Designing a nanobody against a SnoaL-like protein from Cyclobacterium

An aspartate, with an arginine as its next neighbour, sits on a strand of the target, a SnoaL-like domain-containing protein from Cyclobacterium. That strand and a nearby helix form much of the site studied here. All structures and effects on binding are computational calls from a model's assessment of the interface, and none is measured.

The target sequence: METKQQVFLKRLNEAFANSELEFILDAVTDDIQWTIVGDRVISGKEPFAKSLREMASPQPMKLEIRHMVTHGREAVVEGSMISPEGKNYSFCDIYSFNGFKDPKIKAMKSYVFEI

The starting nanobody: QVQLQESGGGLVQAGGSLRLSCAASGSIRSIRRAGWYRQAPGKEREFVAGISHVPWTYYADSVKGRFTISRDNAKNTVYLQMNSLKPEDTAVYYCAVRDTRTTNSLLGEEESYLYWGQGTQVTVSS

This is the structural model for those sequences.
Amino acid sequence: METKQQVFLKRLNEAFANSELEFILDAVTDDIQWTIVGDRVISGKEPFAKSLREMASPQPMKLEIRHMVTHGREAVVEGSMISPEGKNYSFCDIYSFNGFKDPKIKAMKSYVFEI
Amino acid sequence: QVQLQESGGGLVQAGGSLRLSCAASGSIRSIRRAGWYRQAPGKEREFVAGISHVPWTYYADSVKGRFTISRDNAKNTVYLQMNSLKPEDTAVYYCAVRDTRTTNSLLGEEESYLYWGQGTQVTVSS
């Protein structure tokens, strides 16, 4: 049985795969921090939006979610994405939410590599 | 200090290919971001391609599908494979790198890069 938080995280990762930027932007706090390990730290909603636009793909990626773990205000989603060019990426994203009522993502940490 | 040396430029006919190389030396630990920029006579320098540590790549619209950025971390070298060259690709091409992570900067922004090469001329004849 999937929790409400798990359903939301599936939808969010679909939005990333399909470059649905308005959904993603509405899902995060104004002080969002996104750490892409080894690459960059993105702090604040405007830099977050700019990074999303740079990363956006005009064609959807194929998403596979393999593991999802939720506990309290934290969650982990692990899986893969295949780009339109056929590049395969493995990811593990750690989320922190700002609370339980109408939760928004306050922090993300992404471990992403091409495999 | 970090020095960047570009090579592989030259004269080529339209439809041809060139491969640019950019070797980084000096006090560099690892390339975390690299990019190629170009400047045609009378124009402002423009972004061509960038590559991150992951590596994610990002291309200017004018070169997508024709150019490929890559890197060889063991050699501290960045490449730009340029195929299907057009006369409008004629420019001085500059390599740029960063050896630290960034805060809030994009692959396409000049502020994302700490070190710049001297440039190599690419001339595409019709």

Numbering runs sequentially along each chain, without an antibody scheme. At the start, the nanobody's CDR1 meets target Gly38 and Asp39, CDR2 reaches target Met55, Val112 and Glu114, and CDR3 runs from the strand at target Val41 to the helix at target Glu54. Each mutant is compared with the baseline, the best design so far.

1. What does Y58L do in CDR2? It is expected to help and becomes the baseline. Leucine rests against target Glu54 just as tyrosine does, while binder Leu107 loses its side-chain contact with that glutamate. A smaller nonpolar group evidently suffices here, though the contacts do not explain the gain.

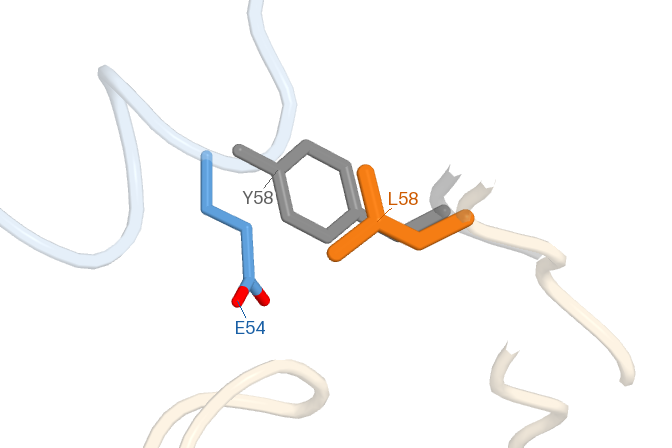
Y58L beside target Glu54, with the old side chain gray, the new one orange and target residues blue. The close-ups each come from a single predicted structure, whose polar contacts are dashed; the text follows the consensus of the predictions, so the two can differ.

2. How does N104T fare in CDR3? Predicted affinity is lower. Binder Asn104 pairs its backbone with target Val41, hydrogen-bonds to the backbone of target Ser43 and lies against target Pro47, whereas threonine only grazes Val41. Backbone pairing with the target strand also shifts from binder Thr102 to Thr103, suggesting that the loop slips without its asparagine.

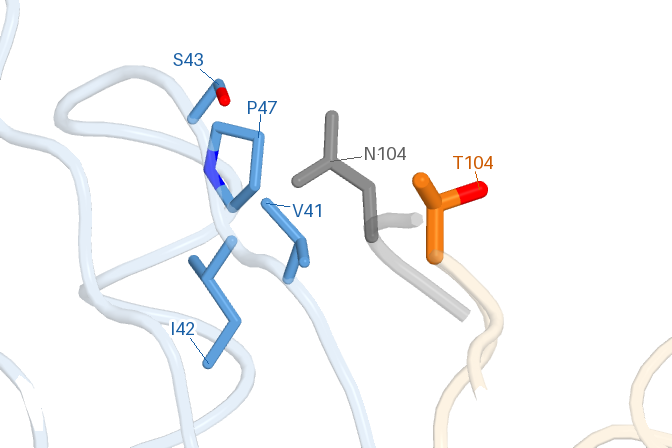
N104T with target Val41, Ile42, Ser43 and Pro47.

3. What about N104D, which keeps asparagine's shape? It is expected to hurt badly. The model cannot place this mutant reliably, so there are no new contacts to compare. Aspartate adds a charge and lacks the amide's hydrogen-bond donor, which may be what the backbone of target Ser43 needs.

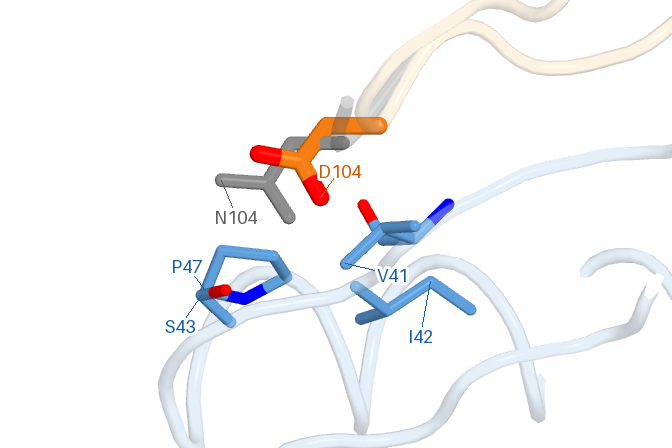
N104D with target Val41, Ile42, Ser43 and Pro47.

4. What happens when L106G removes a CDR3 side chain? Predicted affinity falls. Leucine covers Lys50, Ser51 and Glu54 on the target helix, while glycine only brushes target Arg40 and Glu54. Binder Gly108 also loses its backbone hydrogen bond to Glu54. A new salt bridge from binder Glu109 to target Lys50 apparently cannot make up for the lost cover.

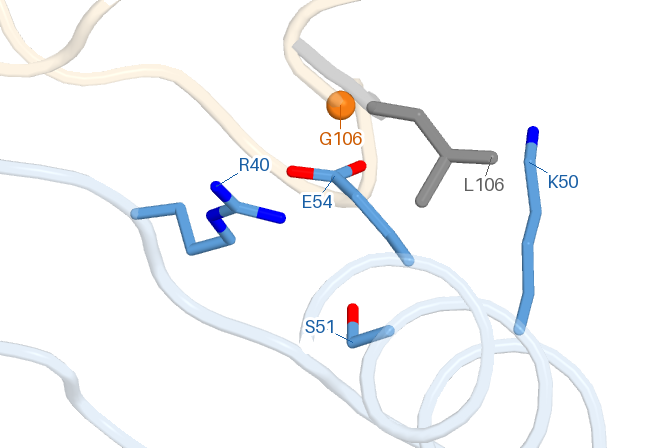
L106G with target Arg40, Lys50, Ser51 and Glu54.

5. How does the interface take R101P, also in CDR3? This change is expected to help and is carried forward. Arginine lies against target Asp39 and Val41 without forming a salt bridge, and proline touches target Gly38 instead. Its ring may steady the loop just ahead of the segment that pairs with the target strand.

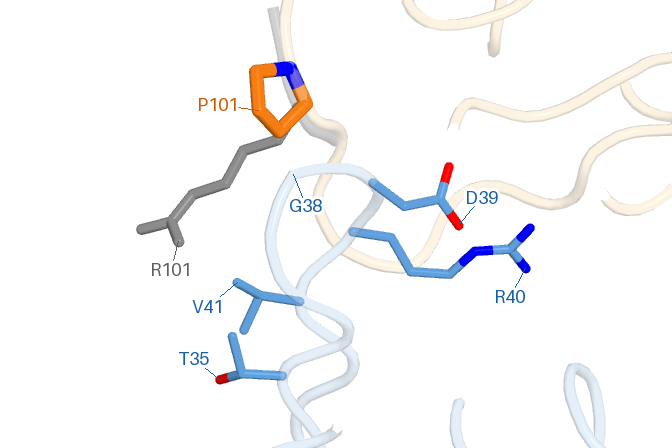
R101P with target Thr35, Gly38, Asp39, Arg40 and Val41.

6. What comes of R32F in CDR1? The mutant has lower predicted affinity. Binder Arg32 hydrogen-bonds to the backbone of target Gly38, but phenylalanine can only lean against it, and binder Trp56 loses contact with target Met55. This exposed stretch of backbone seems to prefer a polar partner.

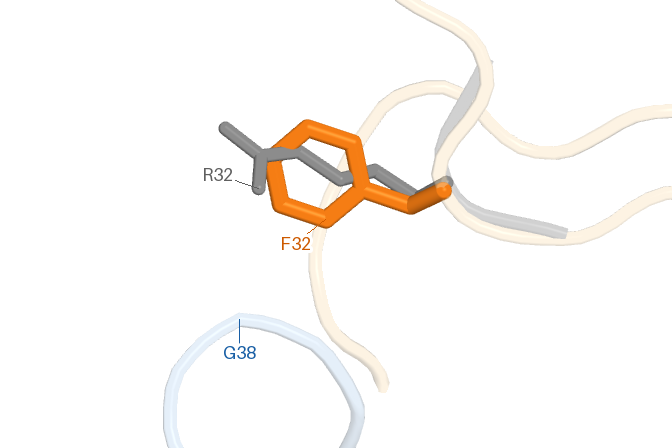
R32F beside target Gly38.

7. And R33W, one position along? Predicted affinity is higher, making this the new baseline. Arginine forms a salt bridge with target Asp39 but sits close to the like charge of target Arg40. Tryptophan hydrogen-bonds to Asp39, including its backbone, and lies against Arg40, so it probably keeps a polar link while relieving repulsion. Binder Ser52 and Val54 also gain contact with Asp39, though binder Thr102 loses its backbone bond there.

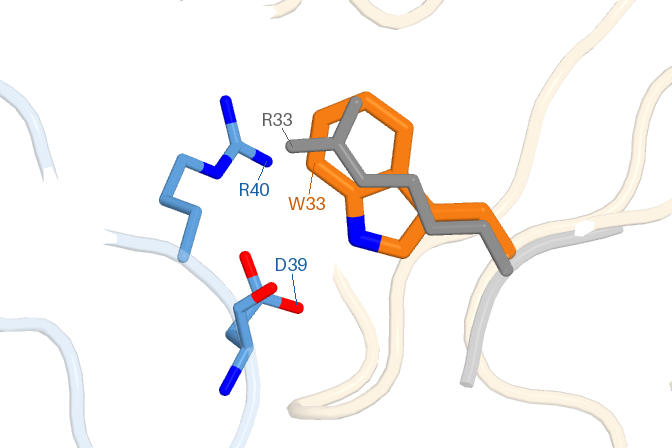
R33W with target Asp39 and Arg40.

8. What does an aromatic ring do in N104Y? It is expected to hurt a great deal. Tyrosine keeps the backbone pairing with target Val41, but merely touches target Ser43 instead of hydrogen-bonding to it, and leaves target Pro47. Together with the threonine and aspartate mutants, this suggests a spot suited to asparagine's particular size and amide group.

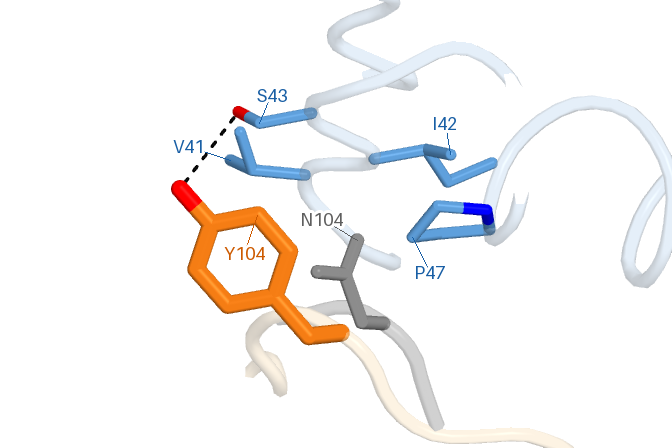
N104Y with target Val41, Ile42, Ser43 and Pro47.

9. How does L106H compare with the baseline? Its predicted affinity is lower. Histidine keeps leucine's contact with target Lys50 and Ser51 and adds a hydrogen bond to target Glu54. As in the glycine mutant, binder Glu109 bridges to Lys50 while binder Gly108 loses its bond to Glu54. Leucine's nonpolar shape may simply fit the helix better.

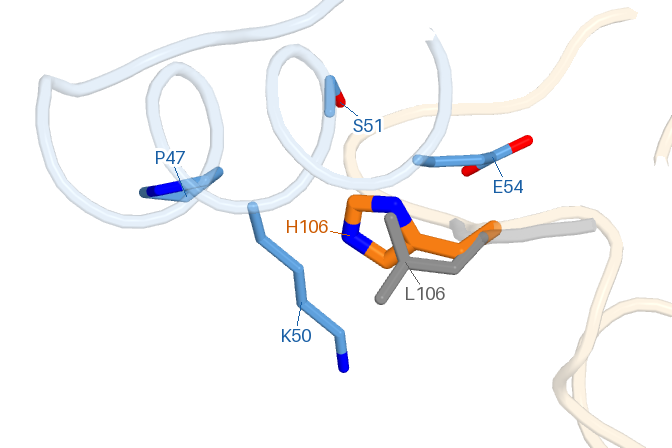
L106H with target Pro47, Lys50, Ser51 and Glu54.

10. What about the neighbouring change, L107H? Predicted affinity drops sharply. Binder Leu107 hydrogen-bonds to target Glu54 through its backbone, and the mutant yields no dependable bound structure. Histidine has the same backbone, so the contacts leave the loss unexplained. Leucine may support the shape of the loop.

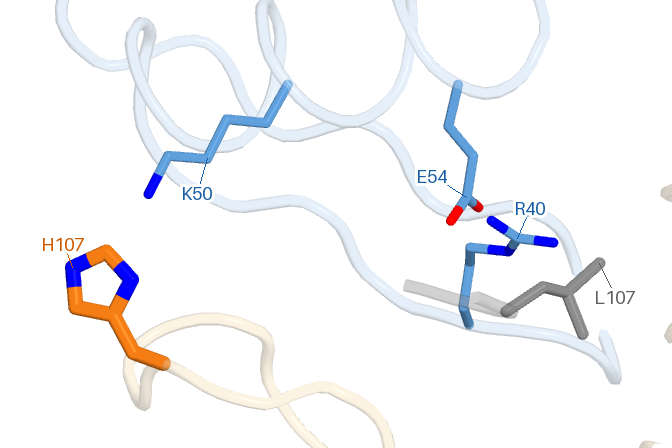
L107H laid onto the earlier design's pose, with target Arg40, Lys50 and Glu54.

11. What does the CDR2 pair S52T/H53F do? Predicted affinity is about the same, and the baseline stays. Threonine gives up serine's hydrogen bond to target Asp39, and binder Trp33 loses its bond to that residue's backbone. Phenylalanine reproduces histidine's contacts with target Gly38 and Asp39. The separate effects of these changes are unknown.

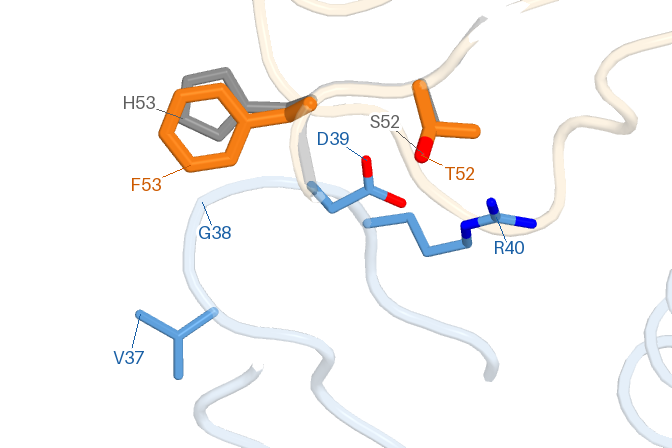
S52T/H53F with target Val37, Gly38, Asp39 and Arg40.

12. Does S105N matter in CDR3? It is expected to make little difference and is not kept. Serine only skims target Arg40, and asparagine has no consistent target partner, so this position appears to contribute little directly.

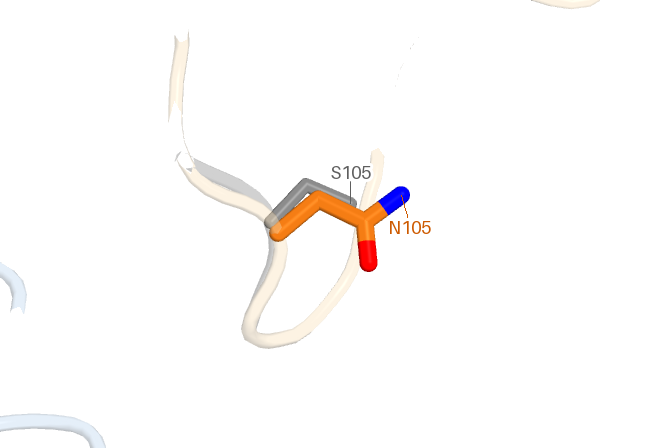
S105N, with no target residue close enough to be drawn.

13. How does S52N/L106Y fare, spanning CDR2 and CDR3? The pair is expected to hurt. Binder Asn52 keeps a hydrogen bond to target Asp39, and binder Tyr106 retains the helix contacts while adding a bond to the backbone of target Pro47. However, binder His53 trades its bond to Asp39 for bonds to the backbone of target Val37 and Gly38, and binder Trp33 and Val54 each lose an interaction with Asp39. That rearrangement may be costly, but neither change can be singled out.

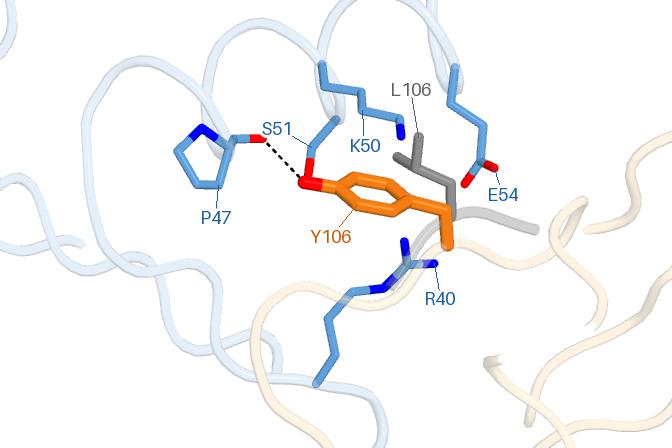
The L106Y change of this mutant, with target Arg40, Pro47, Lys50, Ser51 and Glu54.

14. What follows from H53S/P55S in CDR2? Predicted affinity rises, and both changes enter the baseline. Binder Ser53 keeps histidine's backbone bond to target Asp39 and adds hydrogen bonds to that residue's side chain and the backbone of target Gly38. Binder Ser55 keeps proline's backbone bond to target Tyr89, adds one to target Lys87 and touches target Glu114. Although binder Trp33, Ser52 and Val54 each lose an interaction with Asp39, the small polar residues may seat the loop better. The credit belongs to the pair.

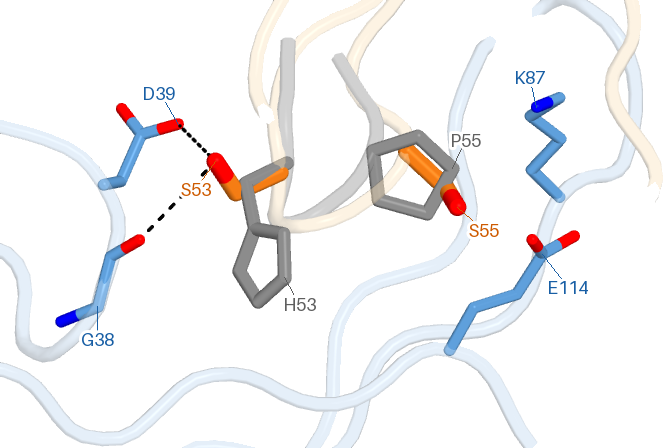
H53S/P55S with target Gly38, Asp39, Lys87 and Glu114.

15. What does a positive charge do in S52R? It is expected to hurt. Binder Ser52 now has only slight contact with target Asp39 and Arg40. Arginine makes a salt bridge with Asp39 but comes close to Arg40, and binder Thr103 loses contact with target Val41. As with arginine at binder position 33, repulsion may offset the attraction.

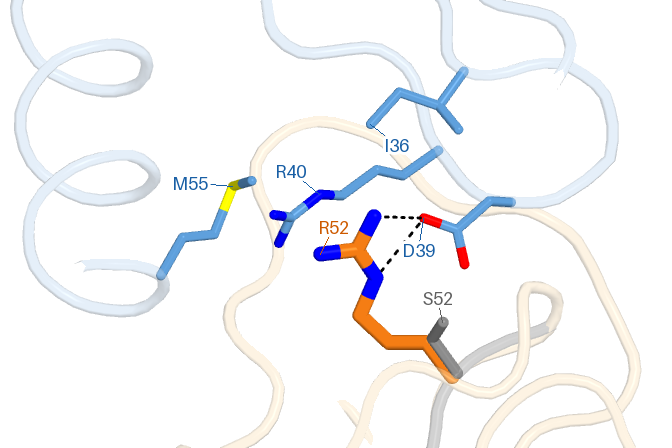
S52R with target Ile36, Asp39, Arg40 and Met55.

The best design overall is the mutant from step 14, carrying R33W/H53S/P55S/Y58L/R101P. Its predicted affinity is far higher than that of the start, and its interface is modelled with confidence.

The final sequence: QVQLQESGGGLVQAGGSLRLSCAASGSIRSIRWAGWYRQAPGKEREFVAGISSVSWTLYADSVKGRFTISRDNAKNTVYLQMNSLKPEDTAVYYCAVRDTPTTNSLLGEEESYLYWGQGTQVTVSS

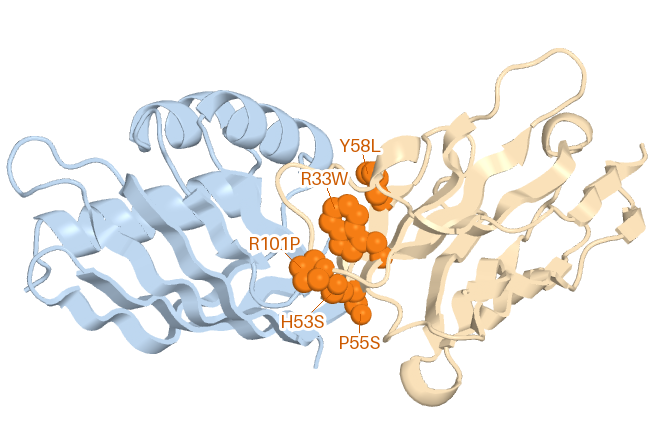
The whole final complex, with the target pale blue, the binder pale orange and side chains that differ from the start as orange spheres.

What does this target want from a binder? At target Asp39 and Arg40, the predictions favor neutral hydrogen-bonding partners, such as binder Trp33 and Ser53, the latter tested alongside Ser55. Target Gly38 suits a donor such as binder Arg32. Along the target strand, they favor backbone pairing with Val41, with proline at binder position 101 and asparagine at 104 reaching target Ser43. Against the target helix, they favor leucines at binder positions 58, 106 and 107, with the CDR3 backbone bonded to target Glu54.

The predictions argue most strongly against replacing binder Asn104 or Leu107. They also disfavor glycine or histidine at binder position 106, phenylalanine at 32, and an arginine that reaches target Asp39 only by crowding target Arg40.